Client: Which surface does this nanobody cover? The target is RuvA, a subunit of the Holliday junction branch migration complex, from the Bacteroidota/Chlorobiota group.

Target: MIAYLTGKILEKKPTEVVVETNSVGFSIFMSMKTFEKLPPVGEIISLHTELIVREDSLTLYGFFTKSEKEMFILLTSVNGIGPKSAVTILSSIDSNELIEIISTSNSSLLQKFPGIGKKTAERIILELRDKVLKDSILELSIEGKIKTFNKNEAIEALVILGYNRVSSEKIISQILTQNSEMSTEDIIKIALSKLMK

Starting nanobody: EVQLVESGGGLVQAGGSLRLSCAASGSIDSILFMGWYRQAPGKQRVVVASISSFGLTRYSNSVKGRFTISRDNAKNTVYLQMNSLKPEDTAVYYCWLRESLYTDYWGQGTQVTVSS

Predicted structure:
Amino acid sequence: MIAYLTGKILEKKPTEVVVETNSVGFSIFMSMKTFEKLPPVGEIISLHTELIVREDSLTLYGFFTKSEKEMFILLTSVNGIGPKSAVTILSSIDSNELIEIISTSNSSLLQKFPGIGKKTAERIILELRDKVLKDSILELSIEGKIKTFNKNEAIEALVILGYNRVSSEKIISQILTQNSEMSTEDIIKIALSKLMK
Amino acid sequence: EVQLVESGGGLVQAGGSLRLSCAASGSIDSILFMGWYRQAPGKQRVVVASISSFGLTRYSNSVKGRFTISRDNAKNTVYLQMNSLKPEDTAVYYCWLRESLYTDYWGQGTQVTVSS
Repeated sequence: MIAYLTGKILEKKPTEVVVETNSVGFSIFMSMKTFEKLPPVGEIISLHTELIVREDSLTLYGFFTKSEKEMFILLTSVNGIGPKSAVTILSSIDSNELIEIISTSNSSLLQKFPGIGKKTAERIILELRDKVLKDSILELSIEGKIKTFNKNEAIEALVILGYNRVSSEKIISQILTQNSEMSTEDIIKIALSKLMK
Repeated sequence: EVQLVESGGGLVQAGGSLRLSCAASGSIDSILFMGWYRQAPGKQRVVVASISSFGLTRYSNSVKGRFTISRDNAKNTVYLQMNSLKPEDTAVYYCWLRESLYTDYWGQGTQVTVSS
């Protein structure tokens, strides 16, 4: 099993990178978030990796953090979620944000991601909630709002109104950097004022 | 490797307050949760409070409304404000950090003693 890989980037294509280690080139697939963090061709990188073995294929997936790799493995363990679907999910949301959604059992928010219907979202929560939390944490009462959900709700609202997702995410991230404690409605109001200039 | 350094324990009268802090240092890959456990003499270590990487807080029923967990992300520091302390809160309090699903770190613990 190939758990970790350090080498020189030979080629970069969106979500597929060739990394050379000791005259061997490894083709590595990854999330768009991981791909966007890669240095230029010719630079050295280190990635956590997971080798997916099938009867007719060997596919190597790469991650910047242990947490991202672990979430990929957990997602692929859920019936109905394969490696490509798992990478698509991790391209749309940070692994720590996904842990928050699962830990709060927010099925409706999960359903907003590509390839996740109601049944799959409920299965993700059922199978993974205990694995992302320790048993002792499961005994605790939840208090407070999750800023991540307010951010994602605001982005989706702007997209529903017809604004570009990338532009919407950028504006909302800027707003939250300046004012970290805001309701979804307040975030949307400010974002619309900036987008309608 | 991650090191957790706790401070703020001590002796306090019932009804009083203490604030614990815990700073995480070292090579931190990710922080999923930080929190506090406590162990009373002769009992098992139990969870008191946790805070997620995005600020979601959780409390045991025995401390809810009296204790407040918070964090300073820039300093990788978690705090436990303990108000309205009772003799049953007497324990060694351990800082806890979950870096990943299979990686937890523990502080050495700080003694909290609540006298009547």

Consultant: It covers helices bearing target residues E70, N96, I99 and E100, plus the largely looped stretch from V132 to E143. Numbering is sequential along each chain, not an antibody scheme. All structures and binding effects here are predictions, not experimental results.

Client: What does S52L/Y59R do in CDR2?

Consultant: It ranks lower than the start. Binder S52 hydrogen-bonds to target E100, while binder Y59 pairs backbones with target S141 and rests against E143. Leucine cannot keep serine's bond, but the variant has no reliable pose, and either substitution could be responsible.

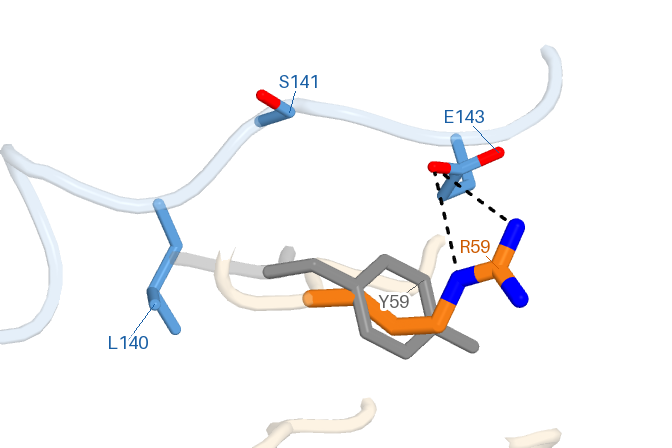
Y59R near target L140, S141 and E143, with the old side chain gray, the new orange and the target blue. Throughout, dashed lines are the polar contacts of just the one model drawn; the text follows the consensus of the predictions, so the two can differ.

Client: And R58F?

Consultant: Computed binding goes down sharply. The arginine hydrogen-bonds to target S103 and lies along L140, S141 and I142. Phenylalanine lacks its polar tip and finds no convincing placement in this design.

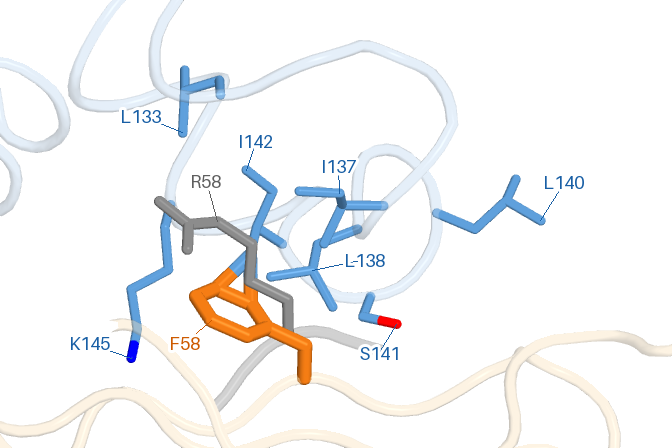
R58F beside target L140, S141 and I142.

Client: What about S50D in CDR2?

Consultant: It is predicted to be harmful. Serine only grazes target I137 and L140. The new pose is uncertain, but burying a charge beside those hydrophobic residues is probably costly.

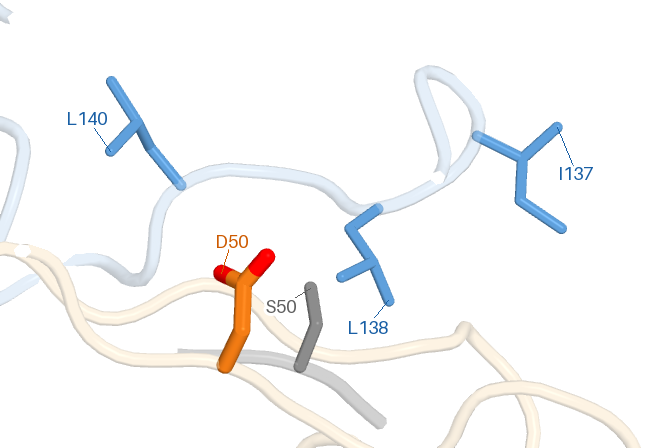
S50D near target I137, L138 and L140.

Client: How does L56T fare?

Consultant: It ranks higher and becomes the working design, the basis for further comparisons. Leucine rests against target E100 and I142; threonine keeps I142, adds T104 and hydrogen-bonds to E100. A hydroxyl seems to suit that carboxylate, although binder D29 loses its contacts and binder R58 its bond to target S103's side chain.

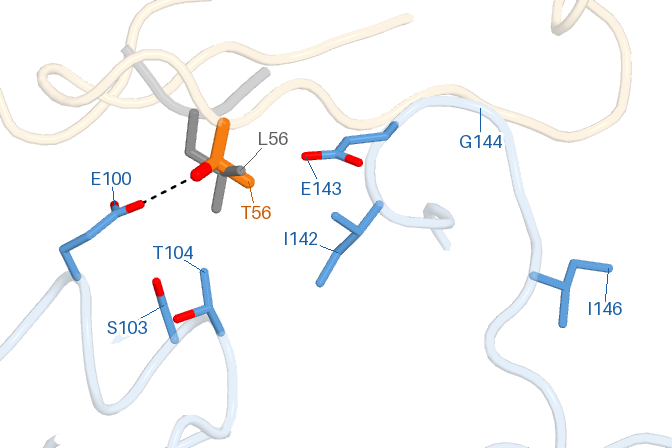
L56T among target E100, T104 and I142.

Client: What happens with R58E?

Consultant: The variant ranks far lower, with no dependable pose. Arginine now bonds to the backbone of target S103 and still lines L140 to I142. Glutamate reverses the charge and cannot donate that hydrogen bond, which may explain the loss.

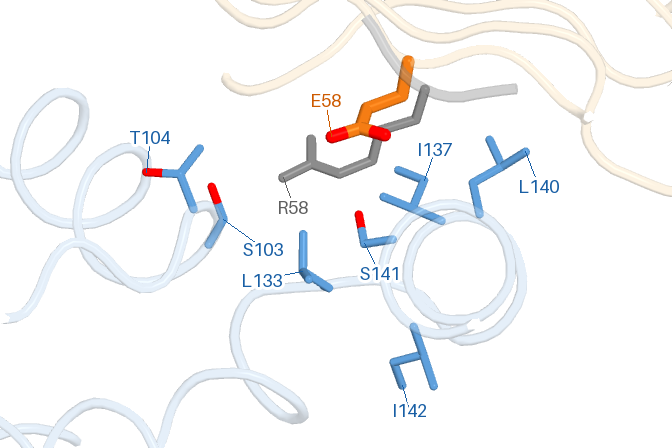
R58E near target S103, L140 and I142.

Client: And W96N in CDR3?

Consultant: It is predicted to be harmless, but is not carried forward. Tryptophan leans on target K134 and I137, whereas asparagine makes no lasting contact. New hydrogen bonds may compensate, from binder R58 to target S103 and binder R98 to target V132's backbone.

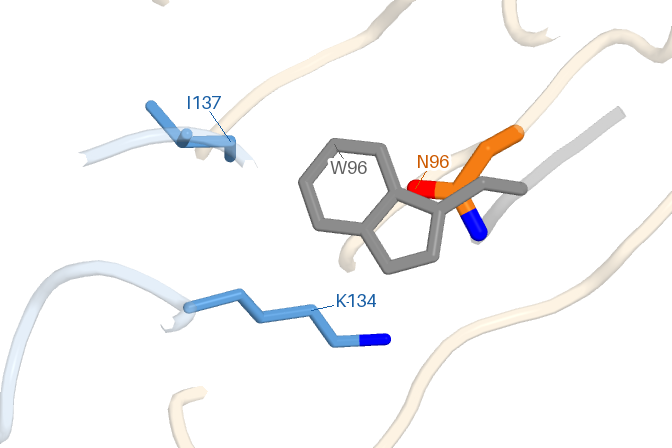
W96N beside target K134 and I137.

Client: What about W96Y?

Consultant: Computed binding goes down. Tyrosine merely brushes target K134 and I137. Lost packing alone cannot explain this, since asparagine gives up those contacts too.

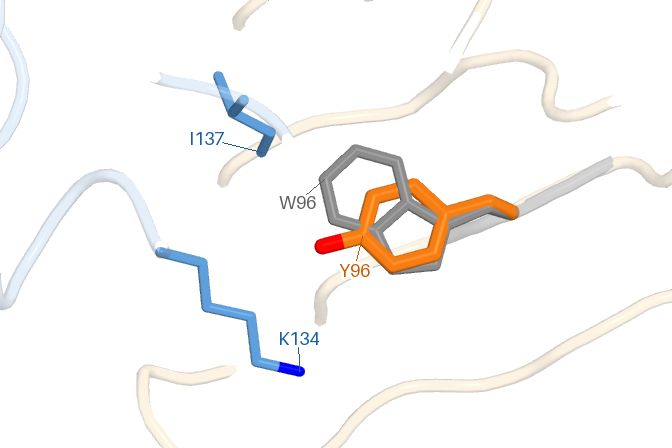
W96Y near target K134 and I137, with the old binder overlaid on the new pose.

Client: What does L101W/Y102K do?

Consultant: The modelled interface deteriorates badly, leaving no credible pose. Binder L101 nestles against target L74, I99 and V132, and both original residues touch target E70. Tryptophan may overfill that hydrophobic patch, though its effect cannot be separated from lysine's.

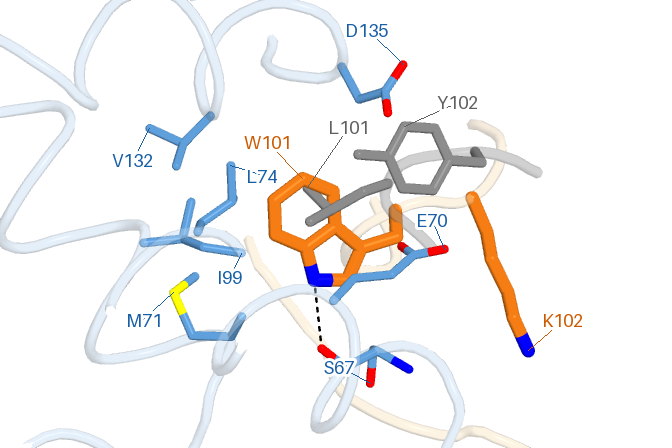
L101W/Y102K among target E70, L74, I99 and V132.

Client: And S100R?

Consultant: It is predicted to be very harmful. Serine sits just within reach of target E70, yet arginine yields no settled pose despite its complementary charge. Room may be limited here.

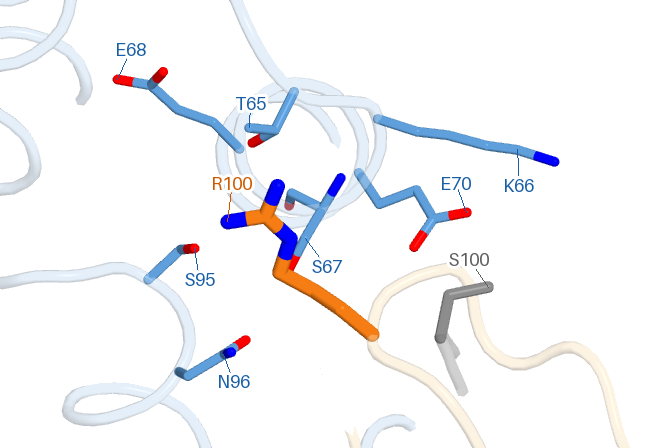
S100R overlaid on the earlier pose, near target S67, E70 and N96.

Client: How about R58Q/S100Y?

Consultant: Computed binding goes down steeply, and the placement is unresolved. The pair replaces both the arginine bonded to target S103 and the small serine beside target E70. Either change could account for it.

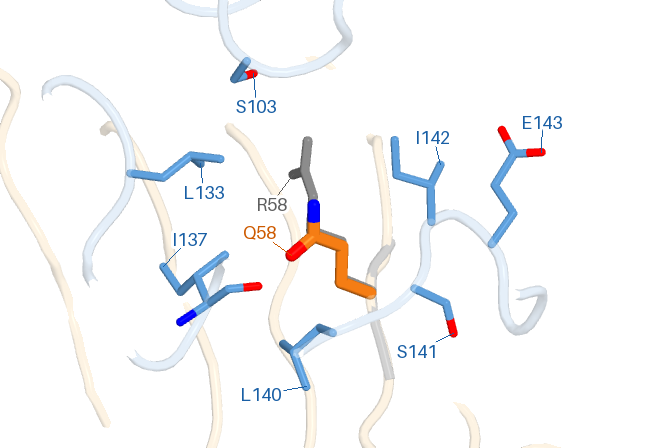
R58Q overlaid on the earlier pose, near target S103, L140 and I142.

Client: What comes of S52Y?

Consultant: It ranks lower. No clear pose emerges, but tyrosine's hydroxyl probably sits too far out to reproduce serine's hydrogen bond to target E100.

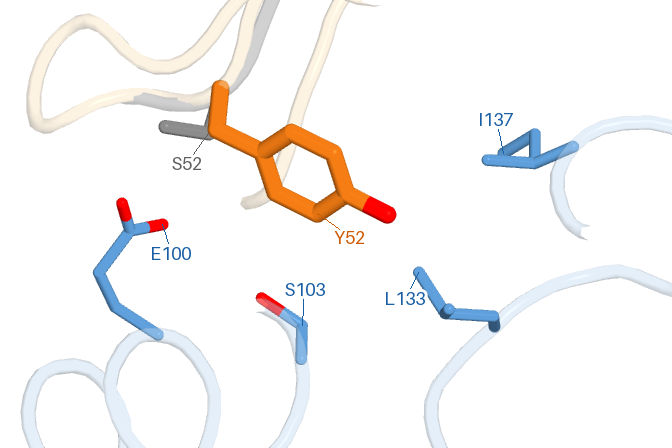
S52Y overlaid on the earlier pose, near target E100 and S103.

Client: And S30N/T57P?

Consultant: The modelled interface improves, and both join the working design. In CDR1, asparagine hydrogen-bonds to target N96, which serine by now hardly reaches. Proline, which has no backbone NH, loses threonine's backbone bond to target E143 and only skims that loop. Elsewhere, binder F33 gains target I137, and target K134 trades binder W96 and D104 for L101's backbone. Neither substitution can be credited alone.

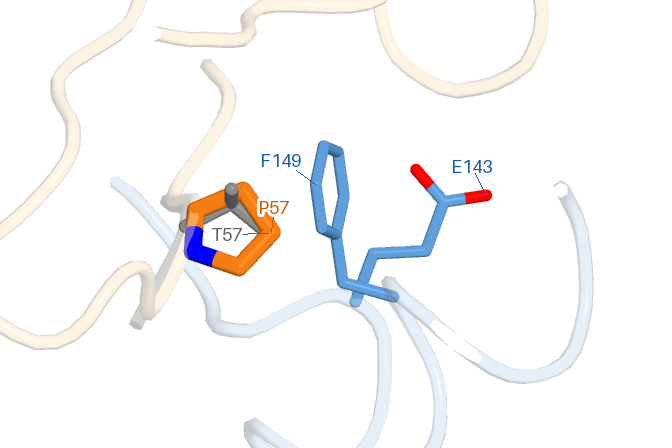
T57P near target E143 and F149, with the old binder overlaid on the new pose.

Client: What does R98F do in CDR3?

Consultant: It ranks much lower, without a trustworthy pose. Arginine lies against target K134, so removing a like charge might look attractive. That contact does not explain the loss.

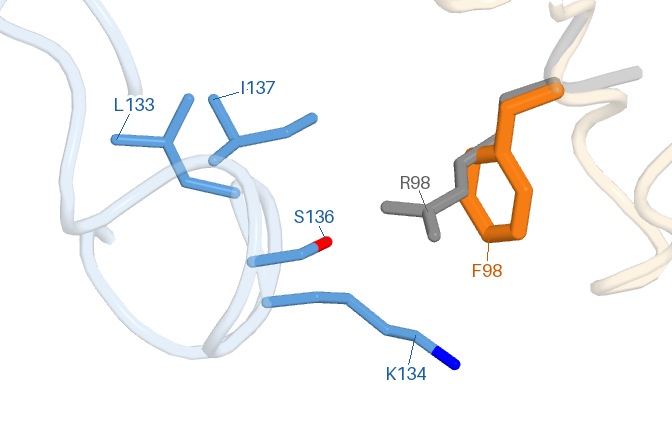
R98F overlaid on the earlier pose, near target L133, K134 and I137.

Client: How does F33Y fare in CDR1?

Consultant: It is predicted to be harmful. Phenylalanine touches target L133 and I137, while tyrosine keeps only I137; its hydroxyl may suit these nonpolar neighbours poorly. Target K134 also switches from binder L101 back to D104.

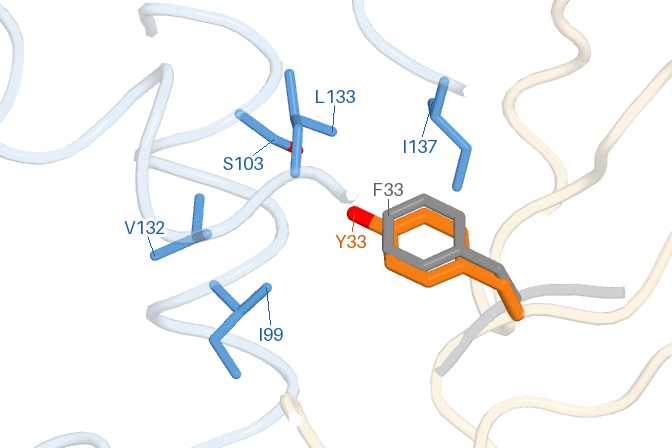
F33Y among target I99, L133 and I137.

Client: What about R58F on the present working design?

Consultant: Computed binding goes up, and the substitution is kept. Arginine's hydrogen bonds to target S103 disappear, the pose shifts, and the ring settles against target S103, L133, L138, E139 and L140. Binder F33 moves from target I137 to I99, framework V47 gains target D135 and I137, and framework Y37 leaves target S136. The same substitution ranks far lower on the starting design, so the intervening changes presumably make this arrangement accessible.

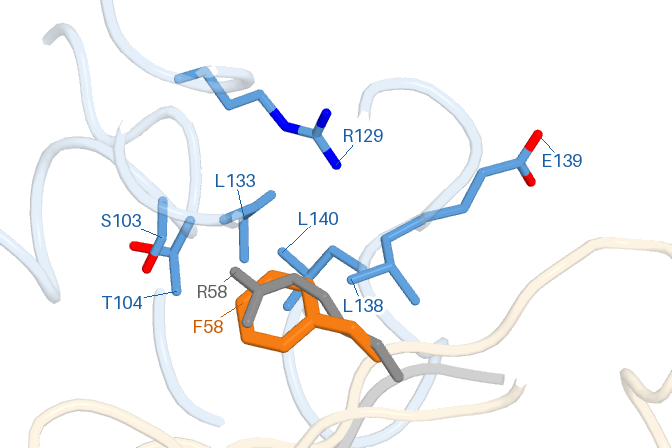
R58F among target S103, L133, L138 and L140.

Client: And T56S?

Consultant: The modelled interface deteriorates greatly. Threonine hydrogen-bonds to target E100 and K147; serine retains only E100. The pose shifts, and binder P57 loses its backbone bond to target S141. Threonine's methyl group may help orient the hydroxyl and steady the loop.

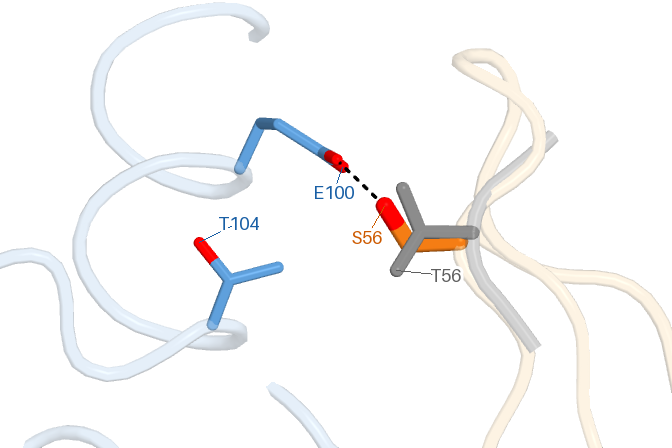
T56S near target E100 and T104, with the old binder overlaid on the new pose.

Client: What happens with F58M?

Consultant: It ranks lower. Methionine keeps target S103, L133 and L140 but misses L138 and E139. A flexible chain apparently fills this site less well than a broad ring.

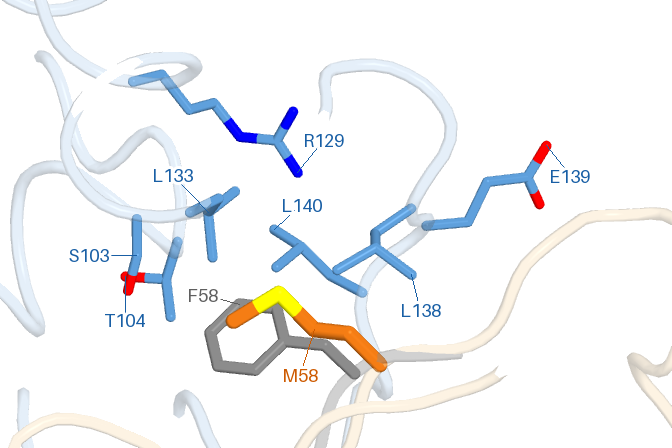
F58M among target L133, L138, E139 and L140.

Client: And S100H/Y102K?

Consultant: The pair is predicted to be strongly harmful, and no firm pose remains. Binder S100 hydrogen-bonds to target E70, and binder Y102 rests against it. Disturbing that arrangement is a plausible cause, though neither substitution is isolated.

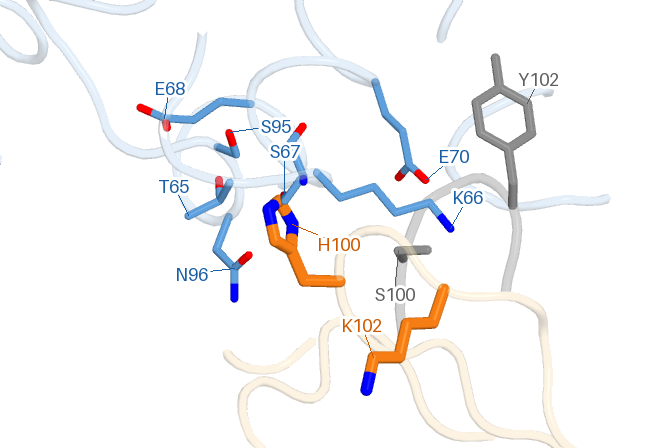
S100H/Y102K near target S67, E68 and E70.

Client: Which design comes out best overall?

Consultant: S30N/L56T/T57P/R58F ranks far higher than the start, with moderate confidence in its predicted interface.

Its sequence is: EVQLVESGGGLVQAGGSLRLSCAASGSIDNILFMGWYRQAPGKQRVVVASISSFGTPFYSNSVKGRFTISRDNAKNTVYLQMNSLKPEDTAVYYCWLRESLYTDYWGQGTQVTVSS

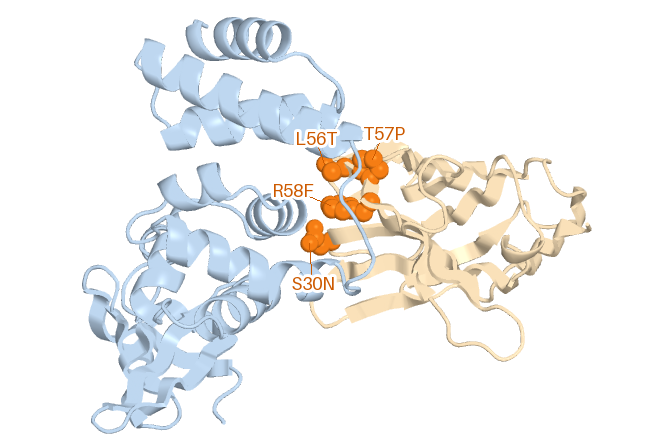
The whole final complex, with the target pale blue, the binder pale orange and the substituted side chains as orange spheres.

Client: What does this target want from a binder?

Consultant: The predictions favor compact hydrogen-bonding side chains along the polar helix face: binder S52 and T56 at target E100, and possibly binder N30 at target N96, though it is only seen together with P57. They favor hydrophobic side chains nearby: binder F33 against target I99 and L133, binder L101 against target L74, I99 and V132, and binder F58 against target L133, L138 and L140. That ring is favored only in the design already carrying N30, T56 and P57. In CDR3, they support keeping R98, which ends up bonded to the backbone of target K131 and V132, and keeping S100 and Y102 beside target E70.

They argue against bulk at binder positions 52 and 100, acidic residues at 50 and 58, tyrosine at 33 or 96, and trimming T56 to serine.